The target, universal stress protein UspA from Betaproteobacteria, poses a mixed chemical problem: a binder must accommodate acidic side chains, hydrophobic patches and the exposed backbone of a strand, all at one site.

Target sequence: MAMLNFLVPTDGSDLSLDAVRHVIRLSQEGLALQVTLAHVREPVHLYEVVLAPDVEVLENASQAAAEHALVPAAELLTAAGLSFTQEIALGDAASELPEMALECGCDAIVISTGGAGLLSNGRIGRVADAVLHHAEVPVTVVRRLEGEGAQGD

Starting nanobody: QVQLQESGGGLVQAGGSLRLSCAASGNIRSLSIYGWYRQAPGKERELVASIRKSGSTNYADSVKGRFTISRDNAKNTVYLQMNSLKPEDTAVYYCAAESNRFFIDPNGRIVSYTYWGQGTQVTVSS

Predicted starting complex, target first:
């Protein structure tokens, strides 16, 4: 095995970027890895999932959402010189992320306690909790260290 | 990977019936829509029928009332029942499936994962 592939979910929030920063740190410490950067969207309309050559309609509705969610993480990975791909799924994040990890051949999921589904007071969110219970690969949960981020209210 | 295998094509007289099957294998959990397309000589490939994971169906106007798409989730197989066949239905029929998954290509475009079978010939003689 020459290179690990880590699934890193992001919703564009600063807290979700903690998982990205963690894998960048692992790479800087010498771990050979690439990233599958993942974002899960709820379906917007039925026509967006219809089997058809109308990629342009689906692309427009999903591209704006993907740009907001994926861009901050993609910029960090690019600046760090890491190889990555960008994957989007329509559905529920808790059920889609474990399946994405398997389909993409990921060796682990690295997910923050923040991002989509964050509970009050920064406790582990619904998505991270579900991923921990259902993933078929190792899961790393990245918690924000006290004093490192001033992004909460 | 996803593999789609069609079967059930052949030669049939006008007015007859055929049932096409499409068996799906591999990493099929993310597939959300199955479809049948057809391509007659010299024509563009066209959608014939589609069926969603929910069971919702859609049909081309030219086949409504004559063709029925269905799926058997236990066998991961999609069927196209073709009744009242006409010479105009003569074509290579392709099974296709589309994922609820997308990737962003180098140009920043969101691209769906779509899979195709090899095709099966349907010939309707008059």
């Amino acid at each position: 095995m020459a290179m690990l592939n880590f699934l890193v979910p992001t919703d564009g929030s600063d807290l979700s970027l903690d998982a990205v920063r963690h894998v960048i740190r692992l790479s800087q410490e010498g771990l050979a890895l690439q990233v599958t950067l993942a974002h899960v969207r709820e379906p917007v309309h039925l026509y967006e999932v219809v089997l058809a050559p109308d990629v342009e309609v689906l692309e427009n509705a999903s591209q704006a959402a993907a740009e907001h969610a994926l861009v901050p993480a993609a910029e960090l990975l690019t600046a760090a010189g890491l190889s990555f791909t960008q994957e989007i799924a329509l559905g529920d994040a808790a059920s889609e992320l474990p399946e994405m990890a398997l389909e993409c051949g990921c060796d682990a999921i690295v997910i923050s306690t923040g991002g989509a589904g964050l509970l009050s007071n920064g406790r582990i969110g619904r998505v991270a909790d579900a991923v921990l219970h259902h993933a078929e690969v190792p899961v790393t949960v990245v918690r924000r260290l006290e004093g490192e981020g001033a992004q909460g209210d | 990977q996803v593999q789609l295998q069609e079967s059930g094509g052949g030669l049939v007289q006008a007015g007859g019936s055929l049932r096409l099957s499409c068996a799906a294998s591999g990493n099929i959990r993310s597939l959300s829509i199955y479809g049948w397309y057809r391509q007659a000589p010299g024509k563009e490939r066209e959608l014939v029928a589609s069926i969603r994971k929910s069971g919702s169906t859609n049909y081309a106007d030219s086949v409504k009332g004559r063709f029925t798409i269905s799926r058997d989730n236990a066998k991961n197989t999609v069927y196209l029942q073709m009744n009242s066949l006409k010479p105009e239905d003569t074509a290579v029929y392709y099974c296709a499936a589309e994922s609820n998954r997308f990737f962003i290509d180098p140009n920043g475009r969101i691209v769906s994962y779509t899979y195709w079978g090899q095709g099966t010939q349907v010939t309707v003689s008059s």

All structures and binding outcomes here are computed, not measured. Numbering runs sequentially along each chain rather than by an antibody scheme. Each design alters the parent sequence, the best binder so far, and substitutions carry forward only where stated.

## Phe103Tyr

Q: Phe103 in CDR3 grazes target Gln86 and Glu87. Does Phe103Tyr make the binder stick better?

A: No, predicted binding stays roughly where it was. Tyrosine makes the same light contacts, so its hydroxyl seems to add little.

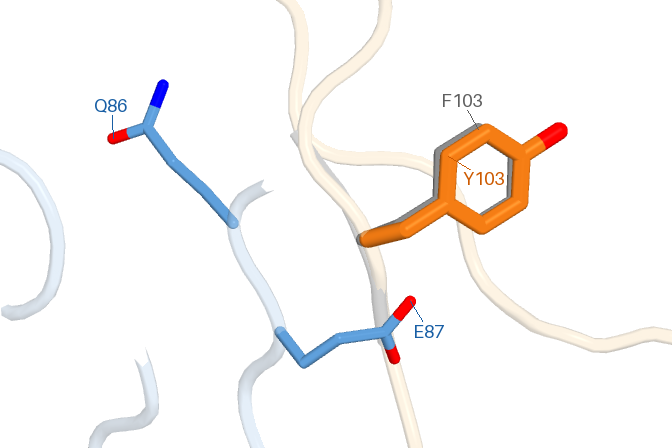
Phe103Tyr, with the old side chain gray, the new one orange, and target Gln86 and Glu87 blue. Each close-up shows one of several predicted models, with close polar atoms joined by dashes; the description keeps to bonds found in a majority of the models.

## Arg101Met

Q: Arg101 in CDR3 forms salt bridges with target Glu87 and Glu103 and rests against Ala89 and Met100. Does Arg101Met gain or lose affinity?

A: It loses much of its predicted affinity. No reliable pose emerges; methionine may suit these acidic surroundings poorly.

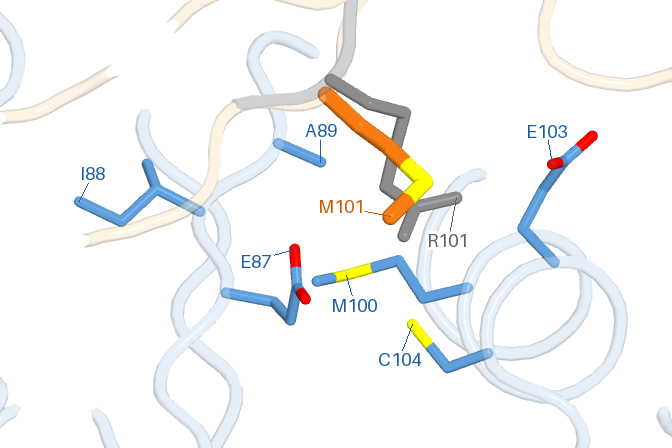
Arg101Met with target Glu87, Met100 and Glu103.

## Gly35Pro and Phe102Glu

Q: Gly35 in CDR1 brushes target Leu51, while Phe102 in CDR3 lies against target Leu90 and pairs backbones with Ile88. Do Gly35Pro and Phe102Glu leave binding better or worse?

A: Far worse, as modelled, with no dependable pose. Either a charge among hydrophobic residues or a proline-strained backbone could be responsible.

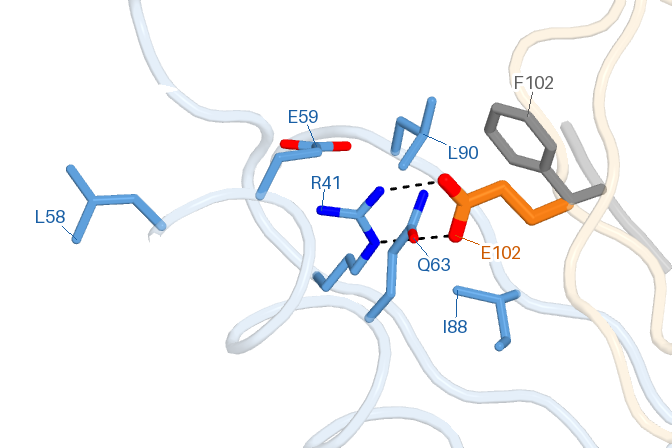
Phe102Glu with target Ile88 and Leu90.

## Ser30Arg and Ser112Ala

Q: Ser30 in CDR1 just reaches target Glu103, and Ser112 in CDR3 has no lasting contact. Do Ser30Arg and Ser112Ala improve binding?

A: Yes, predicted binding improves, and both enter the parent sequence. The pose moves, and Arg30 forms salt bridges with target Glu96 and Glu103. Charge pairing is the likely reason, though neither substitution is tested alone.

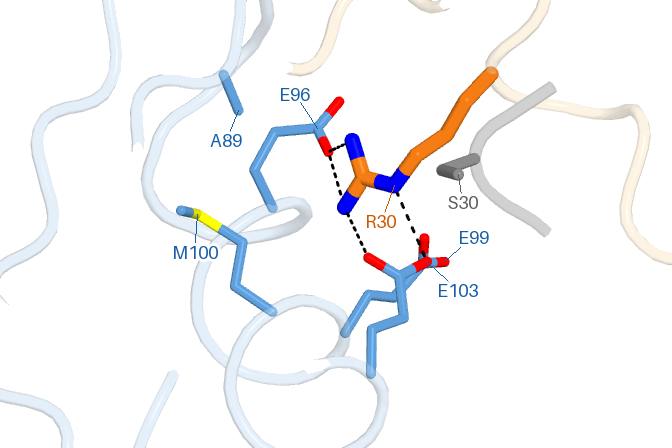
Ser30Arg with target Glu96 and Glu103.

## Tyr113Phe

Q: Tyr113 in CDR3 leans on target Glu87 and hydrogen-bonds to it. Does Tyr113Phe gain or lose affinity?

A: Predicted affinity falls sharply, and the binder cannot be placed confidently. Only the hydroxyl is removed, suggesting that its hydrogen bond matters.

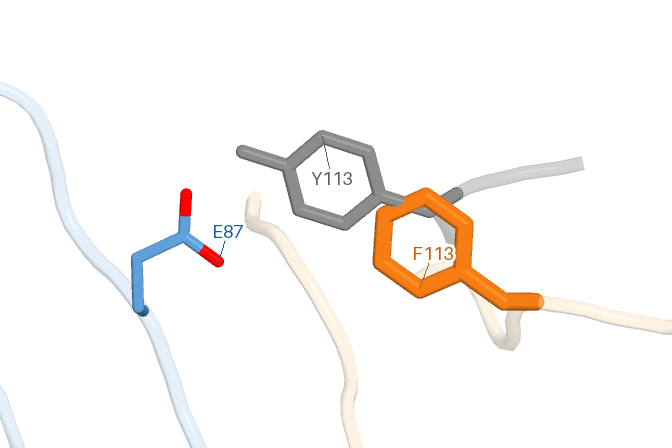
Tyr113Phe with target Glu87.

## Arg52Ser and Thr114Tyr

Q: Arg52 in CDR2 sits against target Val55, while Thr114 in CDR3 lacks a steady partner. Do Arg52Ser and Thr114Tyr leave binding better or worse?

A: Neither; modelled binding looks about equal. Ser52 loses contact, while Tyr114 hydrogen-bonds to the backbone of target Val50 and meets Leu51 and Ala52. Gain and loss may cancel.

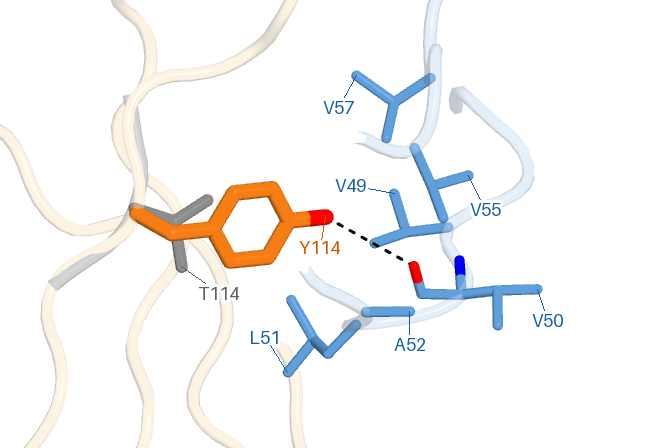
Thr114Tyr with target Val50, Leu51 and Ala52, the old binder overlaid on the new pose.

## Ile28Thr and Ser32Leu

Q: Neither Ile28 nor Ser32 in CDR1 consistently touches the target. Do Ile28Thr and Ser32Leu make the binder stick better?

A: Yes, computed binding improves, and both are kept. Neither new residue makes steady contact. Binder Ile104 regains packing against target Ile88, and binder Arg29 loses a salt bridge to target Glu96, so the contacts offer no clear explanation.

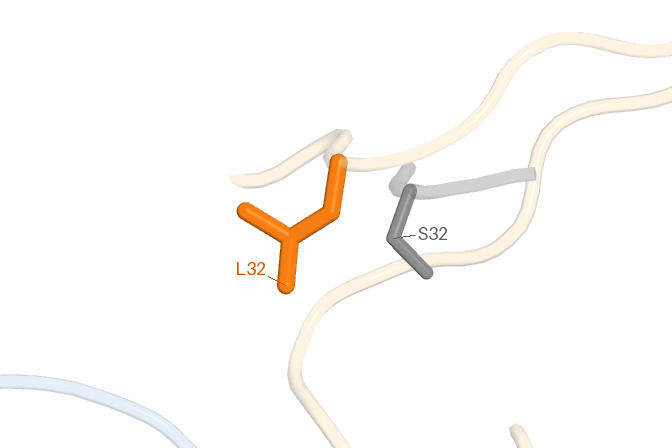
Ser32Leu, with no target residue near enough to draw.

## Arg52Lys and Asn100Tyr

Q: Arg52 now skims target Val55, and Asn100 in CDR3 hydrogen-bonds to target Glu96 and the Leu90 backbone. Do Arg52Lys and Asn100Tyr raise or lower affinity?

A: They lower predicted affinity. In a shifted pose, Lys52 forms a salt bridge with target Asp54. Tyr100 keeps the backbone pairing but lacks asparagine's side-chain hydrogen bonds, a plausible cost.

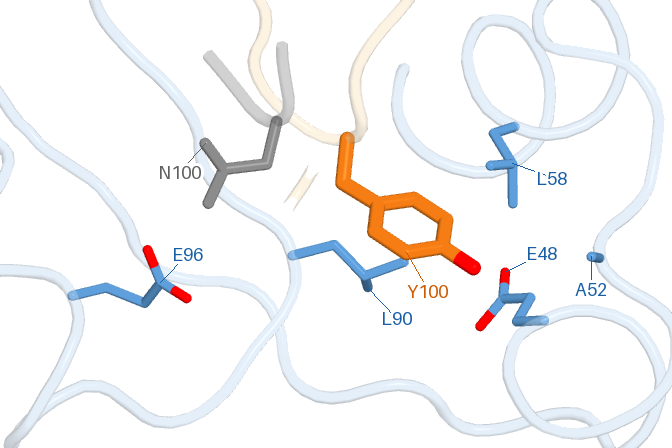
Asn100Tyr with target Leu58, Leu90 and Glu96.

## Ile104Leu and Tyr113Asn

Q: Ile104 in CDR3 nestles against target Leu70 and Ile88 and pairs backbones with Gln86; Tyr113 holds target Glu87. Is binding better or worse with Ile104Leu and Tyr113Asn?

A: Far worse, by prediction. The pose changes, with Leu104 preserving its contacts while Asn113 disengages. That points toward the lost tyrosine without isolating it.

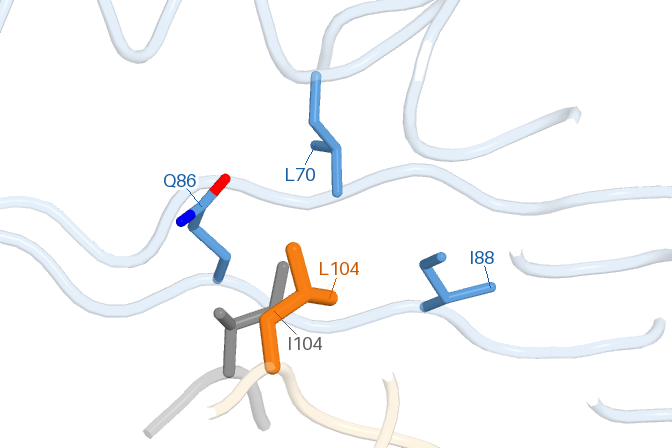
Ile104Leu with target Leu70, Gln86 and Ile88.

## Phe103Ser

Q: Phe103 still only grazes target Gln86 and Glu87. Does Phe103Ser improve binding?

A: No, it makes predicted binding much worse. Serine grazes the same residues, so contacts do not explain the drop. Since tyrosine is tolerated, an aromatic ring may support the loop's shape.

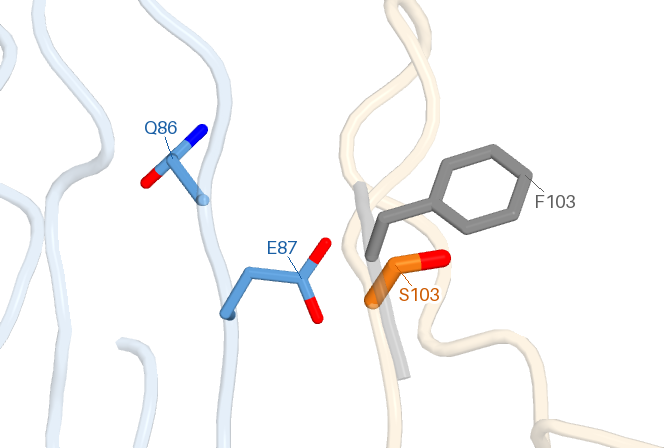
Phe103Ser with target Gln86 and Glu87.

## Arg101Val and Ile104Val

Q: Arg101 bridges target Glu87 and Glu103, and Ile104 contacts target Leu70, Gln86 and Ile88. Does the design with Arg101Val and Ile104Val gain or lose affinity?

A: Neither; predicted affinity is about unchanged. Val101 loses the salt bridges and Val104 retains only target Gln86. The binder repositions, however, and its Arg29 pairs with target Glu96, which may compensate.

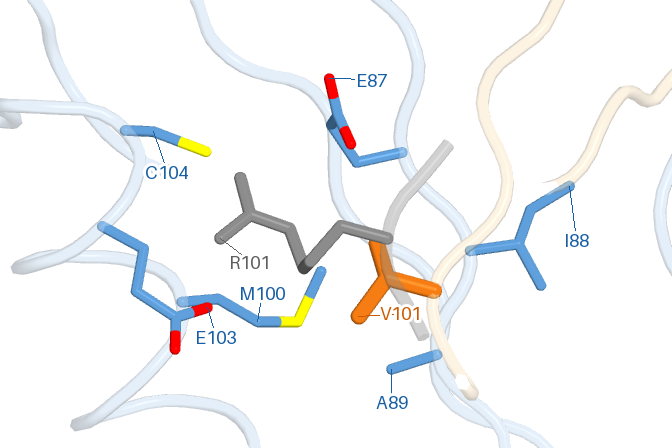
Arg101Val with target Glu87, Ile88 and Ala89.

## Phe103Val and Tyr113Gly

Q: Phe103 brushes target Gln86 and Glu87, and Tyr113 hydrogen-bonds to the latter. Do Phe103Val and Tyr113Gly leave binding better or worse than the parent sequence?

A: Worse, as modelled. In an altered pose, Val103 keeps the light contacts and Gly113 has no steady partner. Losing either aromatic side chain could account for the decline.

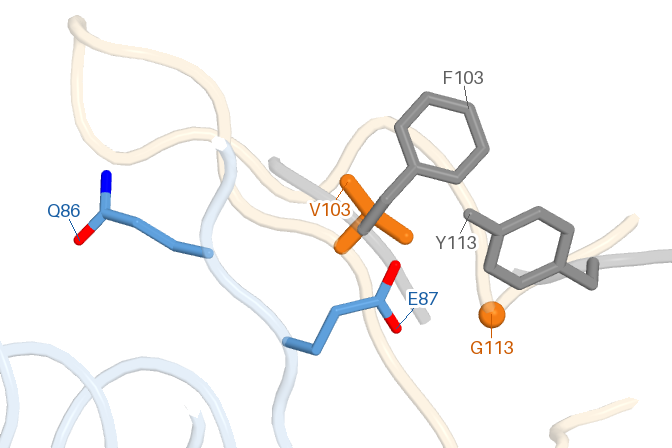
Phe103Val and Tyr113Gly with target Gln86 and Glu87.

## Arg30Tyr and Ile104Thr

Q: Arg30 pairs with target Glu96 and Glu103, while Ile104 lies against target Leu70, Gln86 and Ile88. Do Arg30Tyr and Ile104Thr make the binder stick better?

A: No, predicted binding is far weaker, with no trustworthy pose. Lost charge pairing and a polar group at a hydrophobic patch may both contribute.

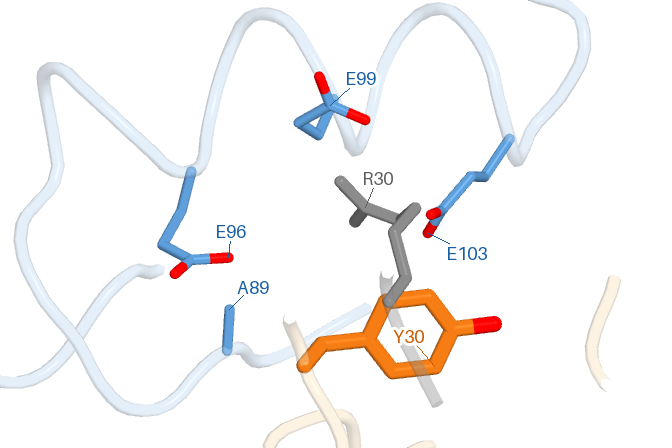
Arg30Tyr with target Glu96 and Glu103.

## Glu98Ile

Q: Glu98 in CDR3 has no stable target contact in the parent sequence. Does Glu98Ile gain or lose affinity?

A: It gains predicted affinity and is carried forward. Ile98 settles against target Val55, and the pose adjusts so that binder Ser50 and Arg52 hydrogen-bond to the target backbone at Pro53 and Ala52. Adding hydrophobic contact while removing negative charge near an acidic surface probably helps.

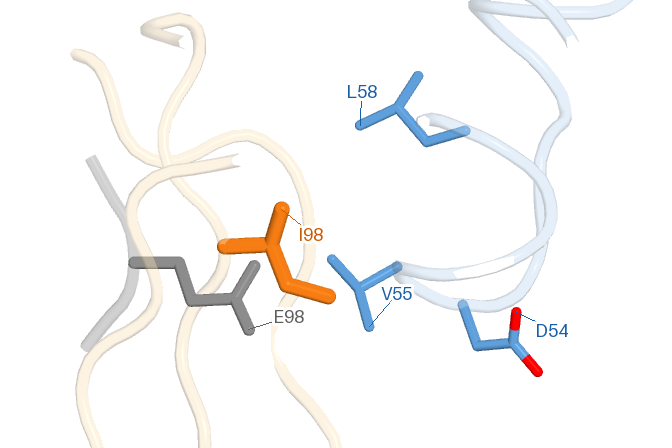
Glu98Ile with target Asp54, Val55 and Leu58.

## Asn100Ser and Phe103Val

Q: Asn100 hydrogen-bonds to target Leu90 and Glu96, while Phe103 skims target Gln86 through Ile88. Is binding better or worse with Asn100Ser and Phe103Val?

A: Much worse, by prediction, and the pose is uncertain. Serine may be too short for asparagine's bonds, and valine may support the loop poorly.

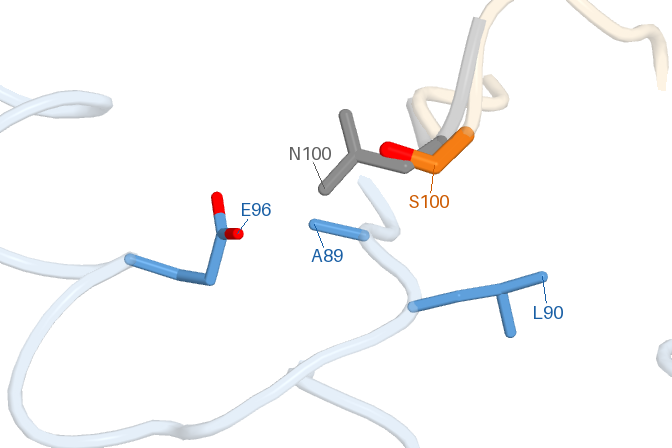
Asn100Ser with target Ala89, Leu90 and Glu96.

## Phe102Ile and Thr114Leu

Q: Phe102 now spans target Leu58, Ile88 and Leu90, and Thr114 just reaches target Val55. Do Phe102Ile and Thr114Leu improve binding?

A: No, computed binding is far worse. Leu114 meets target Val55, but Ile102 loses packing against target Ile88, and CDR2 loses contacts with target Leu51 and Pro53. Isoleucine may underfill the patch, though either substitution could be responsible.

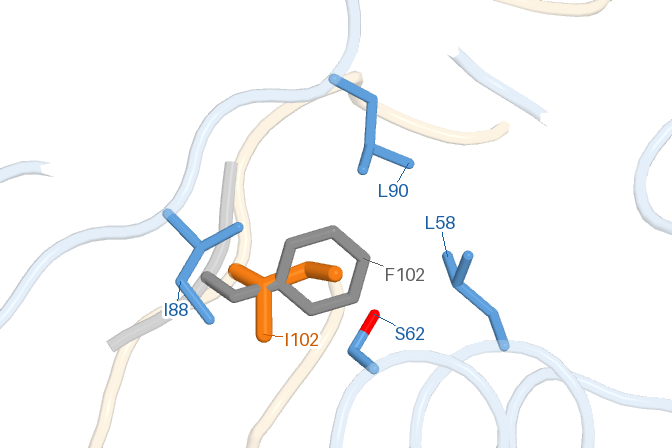
Phe102Ile with target Leu58, Ile88 and Leu90.

## Arg101Asn

Q: Arg101 still engages target Glu87, Ala89, Met100 and Glu103. Does Arg101Asn gain or lose affinity?

A: It loses a great deal of predicted affinity. Asn101 keeps only target Ala89. The lost salt bridges probably matter here because, unlike in the Val101 design, no new one replaces them.

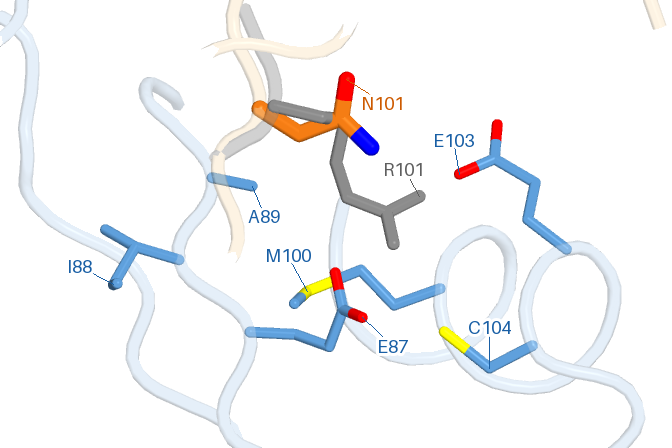
Arg101Asn with target Glu87, Ala89 and Glu103.

## Asn100Met and Gly108Leu

Q: Asn100 hydrogen-bonds to target Leu90 and Glu96, as the backbone of Gly108 in CDR3 does to target Gln63. Do Asn100Met and Gly108Leu leave binding better or worse?

A: Far worse, as modelled. Both positions keep their backbone bonds, but Met100 lacks asparagine's side-chain hydrogen bonds. That is a likely cause, though replacing glycine could also strain the loop.

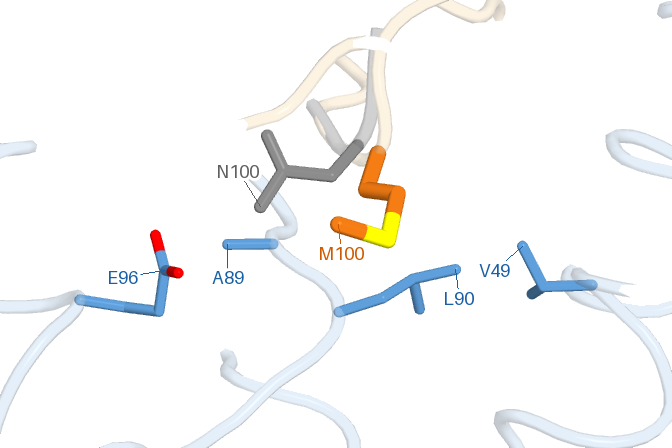
Asn100Met with target Leu90 and Glu96.

## What the target wants

The best design carries Ile28Thr, Ser30Arg, Ser32Leu, Glu98Ile and Ser112Ala. It is predicted to bind far better than the starting nanobody, with moderate confidence in its interface.

Final sequence: QVQLQESGGGLVQAGGSLRLSCAASGNTRRLLIYGWYRQAPGKERELVASIRKSGSTNYADSVKGRFTISRDNAKNTVYLQMNSLKPEDTAVYYCAAISNRFFIDPNGRIVAYTYWGQGTQVTVSS

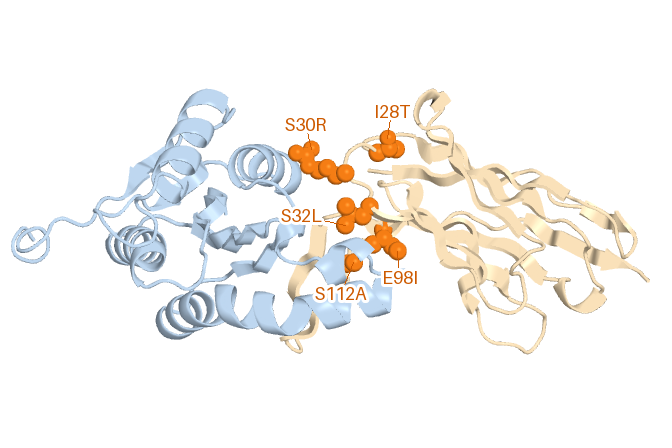
The final complex, with the target pale blue, the binder pale orange and the substituted side chains as orange spheres.

The predictions favor a CDR3 whose backbone at positions 100, 102 and 104 pairs with the target strand at Leu90, Ile88 and Gln86. Along this stretch, binder Asn100 supplies side-chain hydrogen bonds, Phe102 and Ile104 cover hydrophobic patches, and position 103 does best with an aromatic ring despite scant contact.

They also favor binder Arg30, Arg101 and the Tyr113 hydroxyl facing the target's glutamates, and hydrophobic Ile98 beside target Val55. They disfavor removing that hydroxyl, placing serine at binder position 103, or giving up Arg101 without compensation. Designs replacing binder Asn100 or Phe102 also fare worse, although each carries a second substitution.